# Mutations in an antibody Fv directed at sigma-70 region 4

Target, region 4 of sigma-70 from Chitinophaga: MKETILDKKLQEIASSNWEQFVHLIGGEAIIKAKICLLRQNNHSYGEIKNRLGITEDRVRYGCAKCDTNKQSQ

Starting antibody Fv: VH: EVHLLESGGNLVQPGGSLRLSCAASGFTFSYYYMSWVRQAPGKGLEWVSGVFPDGGRTDYADAVKGRFTITRDNSKNTLYLQMNSLRAEDTAIYYCAKDKFPYGDTSFSSWGQGTLVTVSS VL: DIQMTQSPSSLSASVGDRVTITCQASQDILYYLAWYQQKPGKAPELRIYDASRLHTGVPSRFSGSGSGTDFTFTISSLQPEDIATYYCQQDLIAPLTFGPGTKVDIK

Co-folded model of the target and the binder:
């Protein structure tokens, strides 16, 4: 029951107080998530860089972590 | 409650300088892209400049590049616009605008009431 | 730079009418389009973001649609308080650009 309570509280914070959620998770995690979501919606690395105001290296690193969920066999 | 209050608008001669300020409250200022948007009398909206949450990257409209400098002081919750080499076509109400979402989204969910800049000889 | 255009430049309609405003971008902006309402003497207010999503607290009579280069803003049943100028804006890439505006009046 402990995991269910914590997960529910996190979901409630995210849905009712987005700034508090960002504060709890940290800006770095939000930026990483936005890199992935933009990439999954077919944005180029240049578009992601310009939209988020981050370095090309940070975009490439975030995209690589996002893209590695595939079987590269 | 999000609140944005611009100040520093004034009458100035061509070639002059002004510094605009926008005092922000009711939200975590350092999370948001902030912009200046202007509107000449009887005209439409024109985006002027924006600055990313950490103050590191800035963007400018072509018409103001090299003359205007946007800055922010996250410790004071204040956005600034330094305007140099002012021209008659810079005459406008200048609005401070806040993005809806933290970190990189640019739909302006909150606006100040504006401050009037008049450039005339 | 991405140029934005709007049609019509102005319109008059009766209370209860369906009002449609269009916006075109000079190049593909995906869904990165916002619509603002500005009443005389007031700052603009966000109505629609990401082409079709209602901003918090905006009445359901407002809607947006489109993607790519062609976008539509609709008021399903015009109310007296909807008298304003409406602007579209692309937010894909700086410099951010607005359309020229559409003035909406009541007959």
């Amino acid at each position: 029951m402990k995991e269910t309570i914590l997960d529910k509280k996190l979901q409630e914070i995210a849905s009712s107080n987005w700034e508090q959620f960002v504060h709890l998770i940290g800006g770095e995690a939000i930026i990483k998530a936005k890199i992935c979501l933009l990439r999954q919606n077919n944005h180029s690395y240049g578009e992601i860089k310009n939209r988020l105001g981050i370095t090309e290296d940070r975009v490439r690193y975030g995209c690589a972590k996002c893209d590695t969920n595939k079987q590269s066999q | 409650e999000v609140h944005l209050l611009e100040s520093g608008g004034n009458l100035v001669q061509p070639g002059g300088s002004l510094r605009l300020s926008c005092a922000a409250s009711g939200f975590t200022f350092s999370y948001y892209y902030m912009s200046w948007v202007r509107q000449a009398p009887g005209k439409g909206l024109e985006w002027v400049s924006g600055v990313f949450p950490d103050g590191g990257r800035t963007d400018y409209a072509d018409a103001v590049k090299g003359r205007f400098t946007i800055t922010r002081d996250n410790s004071k919750n204040t956005l600034y616009l330094q305007m140099n080499s002012l021209r008659a076509e810079d005459t406008a109400i200048y609005y401070c605008a806040k993005d809806k979402f933290p970190y990189g989204d640019t739909s302006f969910s909150s606006w100040g009431q504006g401050t009037l800049v008049t450039v005339s000889s | 730079d991405i140029q934005m255009t709007q049609s019509p430049s102005s319109l008059s309609a009766s209370v209860g009418d369906r009002v449609t405003i269009t916006c075109q971008a000079s190049q593909d902006i995906l869904y990165y389009l916002a619509w603002y309402q500005q009443k005389p003497g007031k700052a603009p207010e966000l109505r629609i973001y990401d082409a079709s999503r209602l901003h918090t607290g905006v009445p359901s009579r407002f809607s947006g649609s489109g993607s790519g280069t062609d976008f539509t803003f609709t008021i399903s049943s015009l109310q007296p308080e909807d008298i304003a100028t409406y602007y579209c804006q692309q937010d894909l890439i700086a410099p951010l650009t607005f359309g020229p505006g559409t003035k909406v009046d009541i007959k």

The site is largely helical. In the starting design, CDR-H1 meets target Glu19, Val22 and His23, while CDR-H2 lies along Lys49 to Gly53. CDR-H3 covers a hydrophobic patch that includes Trp18, Val22 and Ile31, and reaches Lys34 and Arg51. The light chain contacts His43 and Arg51.

Antibody residues carry H: (heavy) or L: (light), target residues have no prefix, and numbering is sequential along each chain. All structures and binding effects are computed, not measured. Each candidate is made from and compared with the baseline, the best design so far.

## Candidate 1

H:R57D + H:P102Q + H:D105Q + L:I93V is predicted to bind far worse and cannot be placed reliably on the target. In the baseline, H:Arg57 hydrogen-bonds to Asn50 and the Lys49 backbone, H:Pro102 rests against Trp18 and Val22, and H:Asp105 forms salt bridges with Lys34 and Arg51. L:Ile93 only grazes Asn50. Any of these substitutions could contribute.

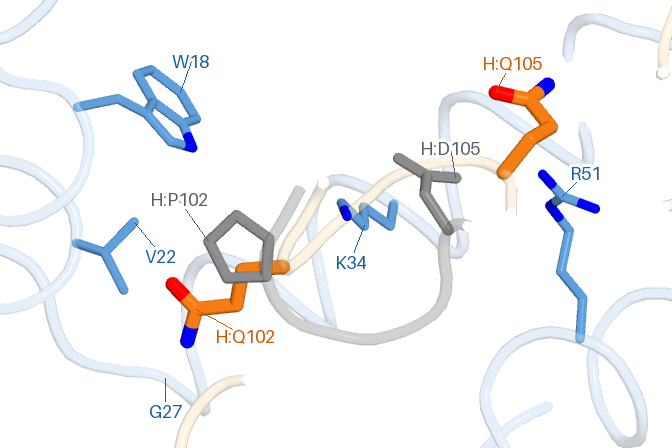
H:P102Q and H:D105Q laid onto the baseline pose near Trp18, Val22, Lys34 and Arg51, with old side chains gray, new ones orange and target residues blue. In every panel, a dashed line is a polar contact in that particular model; the text goes by what most predictions agree on, which may be fewer bonds.

## Candidate 2

H:F52L + H:P102A + H:G104A + L:Y32W ranks far lower. Its pose is uncertain, so only the original contacts offer clues. The mutations remove the H:Phe52 ring from Arg51, Leu52 and Gly53, the rigid H:Pro102 ring from the hydrophobic patch, and the L:Tyr32 hydroxyl from beside its hydrogen-bond partner His43. H:Gly104 had little contact to lose.

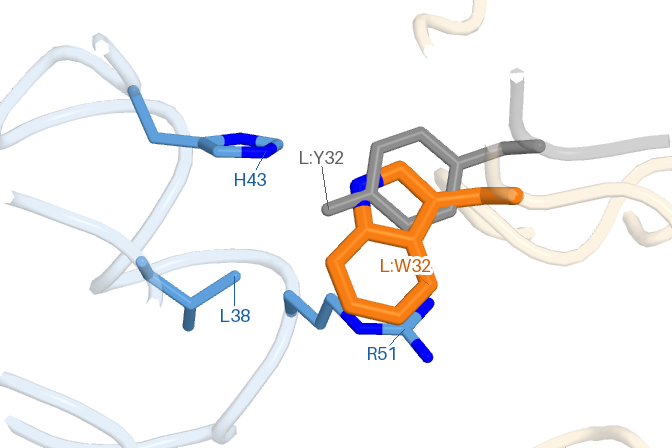
L:Y32W beside Leu38, His43 and Arg51.

## Candidate 3

Predicted binding is reduced for H:F52Y + H:P102A + H:T106N + L:Y31K, and no dependable pose emerges. H:Thr106 and L:Tyr31 hardly engage the target, so likelier causes are the hydroxyl added to H:Phe52 or the loss of H:Pro102, which may help shape CDR-H3.

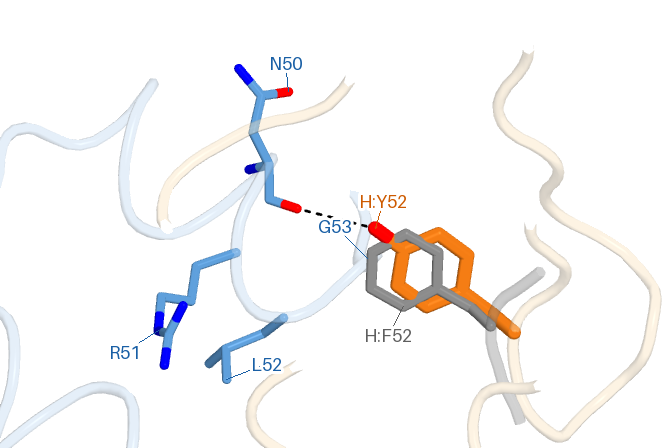
H:F52Y beside Asn50, Arg51, Leu52 and Gly53.

## Candidate 4

H:Y32F + H:F52E is strongly disfavored by the calculation, with its placement unresolved. H:Phe32 lacks the hydroxyl that lets tyrosine hydrogen-bond to Glu19. H:Glu52 puts a charge where an aromatic ring lay against Arg51, Leu52 and Gly53. Either could be costly.

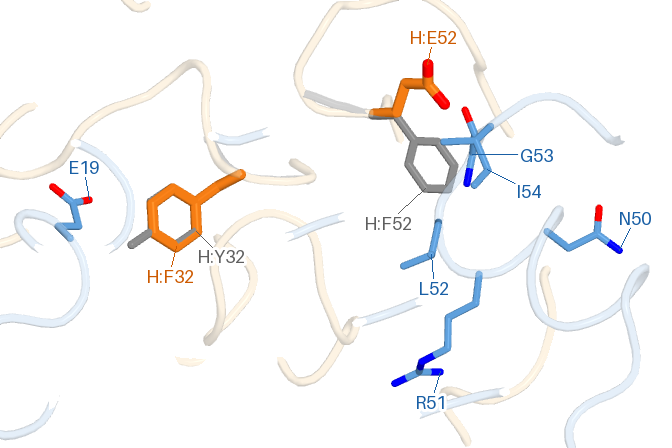
H:F52E and H:Y32F laid onto the baseline pose near Glu19, Arg51, Leu52 and Gly53.

## Candidate 5

H:Y103G + H:D105N + H:T106K + L:Y31W is far inferior by the score and yields no trustworthy complex. Glycine removes the H:Tyr103 ring that covers Val22, Gly27 and Ile31. Neutralizing H:Asp105 and adding H:Lys106 also make CDR-H3 more positive, which probably suits Lys34 and Arg51 poorly.

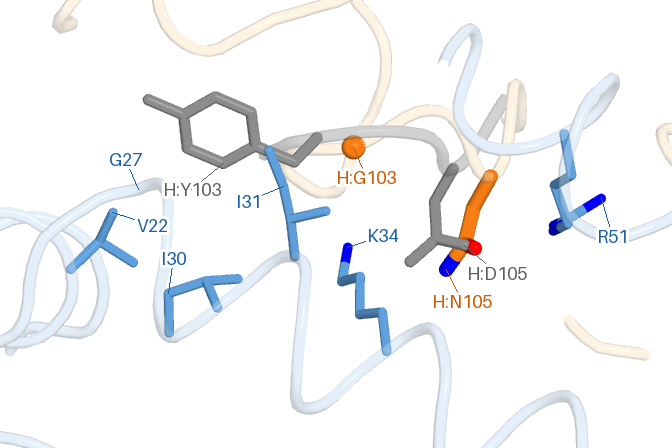
H:Y103G and H:D105N laid onto the baseline pose near Val22, Ile31, Lys34 and Arg51.

## Candidate 6

H:Y31M + H:G104S + L:L92M + L:I93F ranks much lower, without a well-defined pose. H:Tyr31 lies against Glu19 and Val22 and hydrogen-bonds to His23, a role methionine would reproduce poorly. The other positions make only glancing contacts, although larger side chains could crowd them. The cause is not isolated.

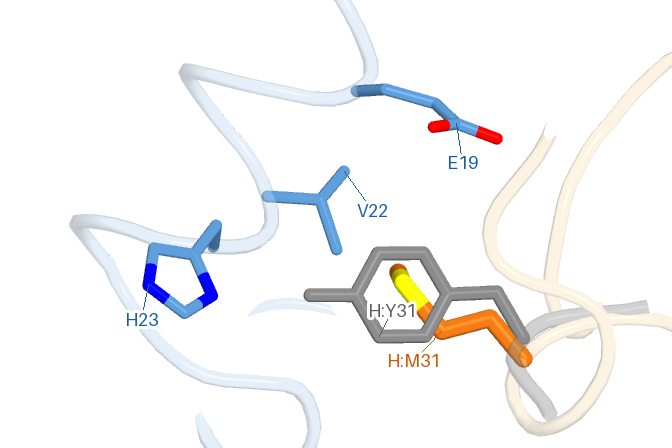
H:Y31M laid onto the baseline pose near Glu19, Val22 and His23.

## Candidate 7

H:T28I + H:F101D + H:G104S + L:L92F is predicted to bind better and becomes the baseline. H:Ile28 gives up threonine's side-chain hydrogen bond to Glu19, keeps the backbone one, and nestles against Glu19 and His23. L:Phe92 reaches Glu47, whereas leucine only brushed Arg51. H:Asp101 and H:Ser104 touch the target lightly.

Elsewhere, H:Tyr31 gains packing with His23 and H:Asp105 a backbone hydrogen bond to Arg51, while CDR-H2 loses contacts with Asn50 and Arg51. Broader packing may explain the gain, but no single mutation can be credited.

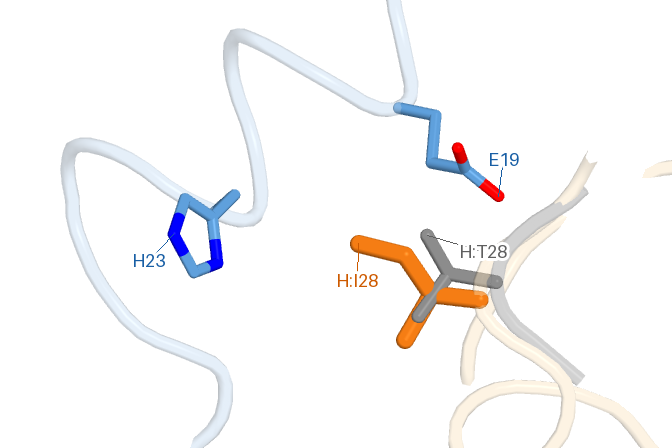
H:T28I beside Glu19 and His23.

## Candidate 8

With L:L30R, predicted binding is improved, and the mutation is carried forward. Leucine simply leaned against His43. Arginine keeps that contact, hydrogen-bonds to the backbone of Asn41 and Asn42, and forms a salt bridge with Glu47. Its length and positively charged, hydrogen-donating tip appear well matched to these acceptors.

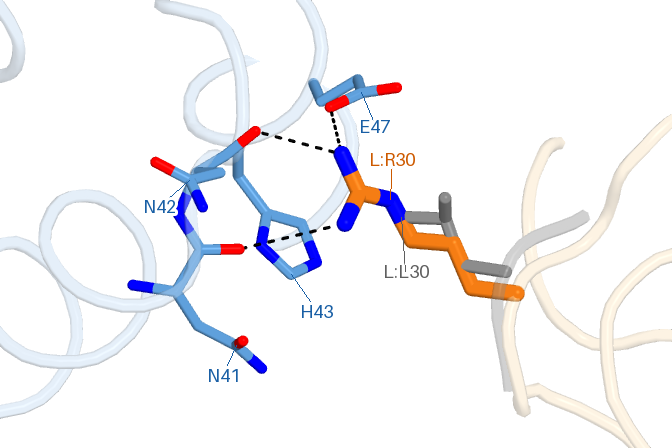
L:L30R beside Asn41, Asn42, His43 and Glu47.

## Candidate 9

H:T106L + L:D91I is favored by the calculation and becomes the baseline. Position L:91 keeps its backbone hydrogen bond to Arg51, and H:106 still only skims that residue. Nearby, H:Asp101 now rests against Trp18 and H:Tyr103 extends to Ile30. The mutated residues' own contacts do not explain the gain, which may reflect a resettling of CDR-H3.

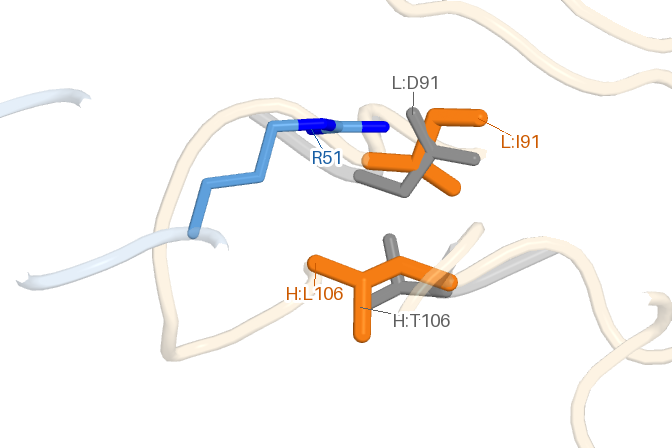
L:D91I and H:T106L near Arg51.

## Candidate 10

H:F52H leaves predicted binding essentially unchanged and is not kept. Histidine preserves the packing with Leu52 and Gly53 and adds a hydrogen bond to the Leu52 backbone, but loses the Arg51 contact that phenylalanine makes in this baseline.

H:Ser104, L:Ile93 and L:Ala94 gain contacts, while the L:Arg30 salt bridge and the H:Arg57 bond to Asn50, present again in the baseline, disappear. These shifts seem to cancel.

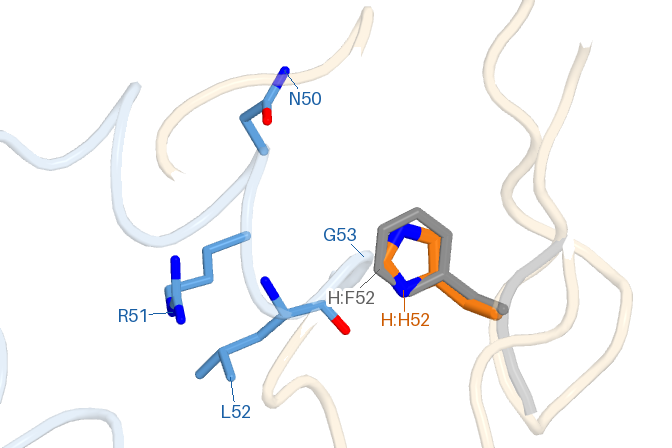
H:F52H beside Asn50, Arg51, Leu52 and Gly53.

## Candidate 11

L:I93E ranks level with the baseline, which stands. Isoleucine sits against Asn50 in this baseline, whereas glutamate scarcely reaches it. That packing apparently contributes little, and the added charge finds no partner.

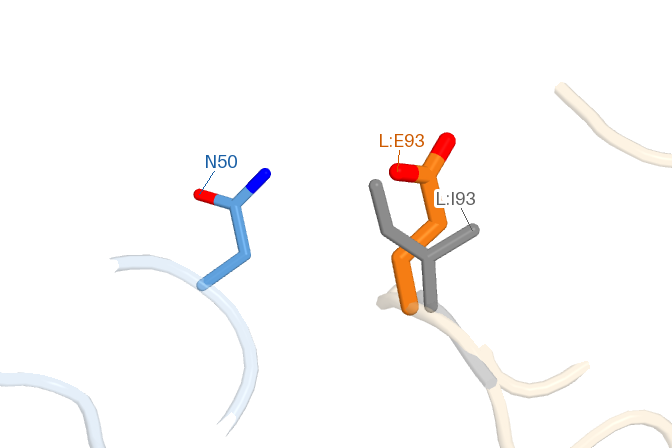
L:I93E beside Asn50.

## Candidate 12

H:Y32H + H:R57D + L:R30Y + L:I93Q is predicted to bind much worse. L:Tyr30 contacts His43 and hydrogen-bonds to Glu47, but lacks arginine's salt bridge and its bonds to the Asn41 and Asn42 backbone. H:His32 still bonds to Glu19 but no longer packs there. H:Asp57 trades the Asn50 bond for a backbone bond with Gly53, and L:Gln93 stays against Asn50.

H:Asp105 also loses its backbone bond to Arg51. Given candidate 8, removing L:Arg30 plausibly accounts for part of the drop.

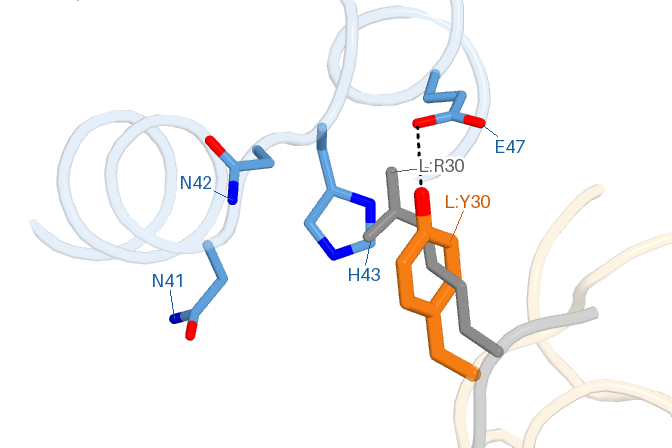
L:R30Y beside Asn41, Asn42, His43 and Glu47.

## Candidate 13

For L:I91S, predicted binding is about the same, so isoleucine stays. The backbone hydrogen bond to Arg51 persists, as it did with aspartate. L:Phe92 gains a backbone bond to Arg51, while H:Asp105 loses its own and H:Ser104 leaves Leu52. Since serine does as well, hydrophobic bulk at L:91 is unlikely to explain candidate 9.

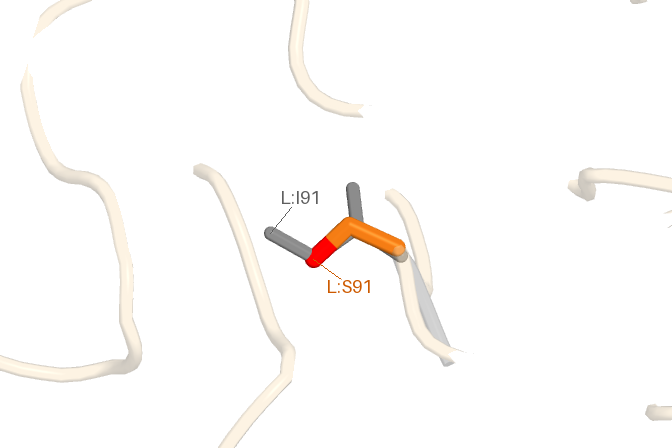
L:I91S, with no target residue close enough to be drawn.

## Candidate 14

H:Y31L + L:Y32R is neither superior nor inferior by the score and is set aside. H:Leu31 retains Val22 but loses Glu19 and His23. L:Arg32 gives up His43 and stays against Arg51, bringing like charges together.

Other residues may compensate: L:Tyr31 takes over the hydrogen bond and packing with His43, and H:Asp105 forms a salt bridge with Arg51 in place of its backbone bond.

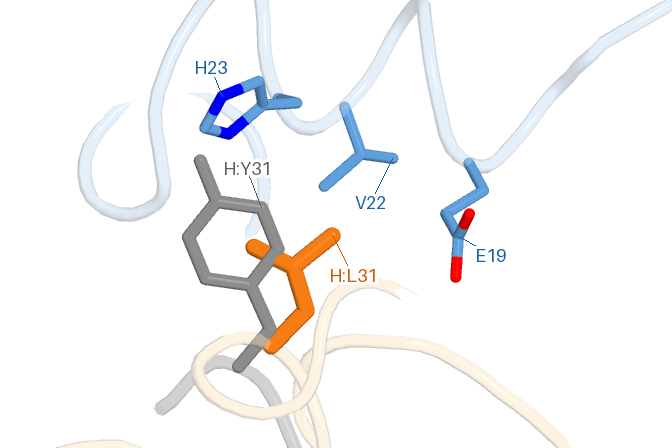
H:Y31L beside Glu19, Val22 and His23.

## Candidate 15

H:D101L ranks about equal to the baseline and is not adopted. Aspartate lies against Trp18, whereas leucine, despite being hydrophobic, makes only marginal contact. Neither that contact nor the negative charge seems important here.

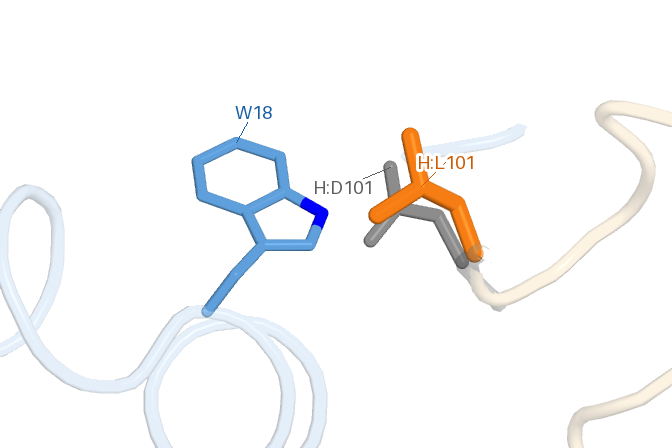
H:D101L beside Trp18.

## Candidate 16

H:Y32F + H:P102Y + L:R30K + L:F92V is heavily disfavored by the calculation, and its pose is unreliable. It removes the H:Tyr32 hydroxyl facing Glu19, replaces compact H:Pro102 with a bulky ring beside Trp18 and Val22, and shrinks L:Phe92 next to Glu47. Lysine keeps the charge at L:30 but may not reproduce arginine's spread of hydrogen bonds. These effects cannot be separated.

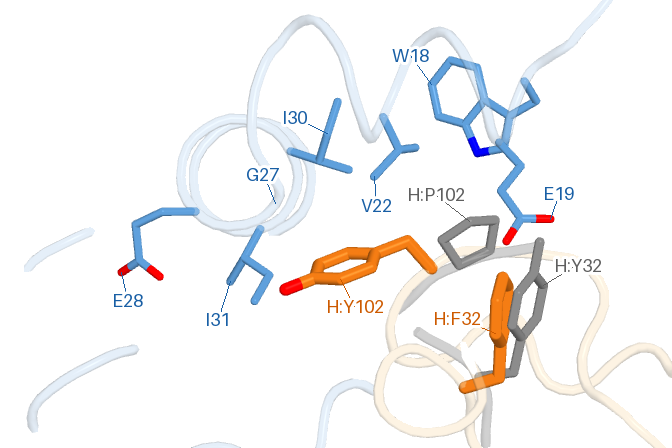
H:P102Y and H:Y32F near Trp18, Glu19, Val22 and Ile31.

## Final design

The best design is candidate 9, which carries H:T28I + H:F101D + H:G104S + H:T106L + L:L30R + L:D91I + L:L92F. It is predicted to bind far better than the starting Fv, with a confidently modelled interface.

Final sequence: VH: EVHLLESGGNLVQPGGSLRLSCAASGFIFSYYYMSWVRQAPGKGLEWVSGVFPDGGRTDYADAVKGRFTITRDNSKNTLYLQMNSLRAEDTAIYYCAKDKDPYSDLSFSSWGQGTLVTVSS VL: DIQMTQSPSSLSASVGDRVTITCQASQDIRYYLAWYQQKPGKAPELRIYDASRLHTGVPSRFSGSGSGTDFTFTISSLQPEDIATYYCQQIFIAPLTFGPGTKVDIK

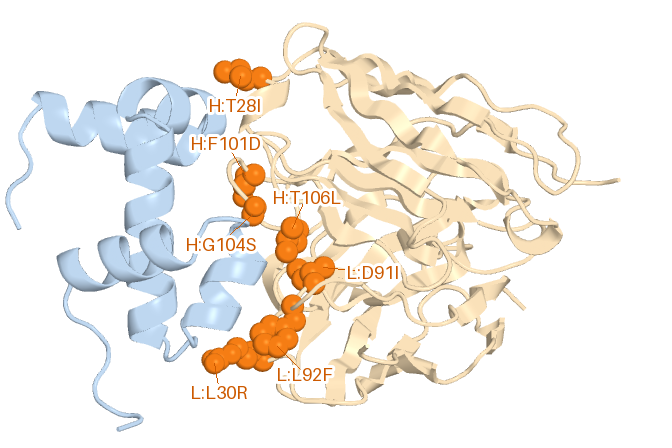
The whole final complex, with the target pale blue, the antibody pale orange and side chains that differ from the start as orange spheres.

## What the predictions favor

The clearest preference is arginine at L:30, whose long, positive side chain reaches Glu47 and the backbone of Asn41 and Asn42. H:Ile28 against Glu19 and His23, L:Phe92 against Glu47, and H:Leu106 are supported only as parts of combinations.

In the modelled core, H:Pro102 and H:Tyr103 cover the hydrophobic patch from Trp18 to Ile31 and bond to Lys34 through their backbone. H:Tyr32 supplies a ring and hydrogen bond for Glu19, H:Arg57 a donor for Asn50, and H:Asp105 an acidic residue near Arg51. Every candidate altering one of these five ranks lower, though always alongside other mutations.

At H:52, phenylalanine and histidine both provide a suitable flat ring over Leu52 and Gly53. Positions L:91, L:93 and H:101 tolerate polar and nonpolar side chains, and the H:Tyr31 and L:Tyr32 pair can be replaced where neighbors appear to compensate.

The predictions argue against removing the CDR-H3 rings, neutralizing H:Asp105, placing acidic residues at H:52 or H:57, or changing several core contacts at once.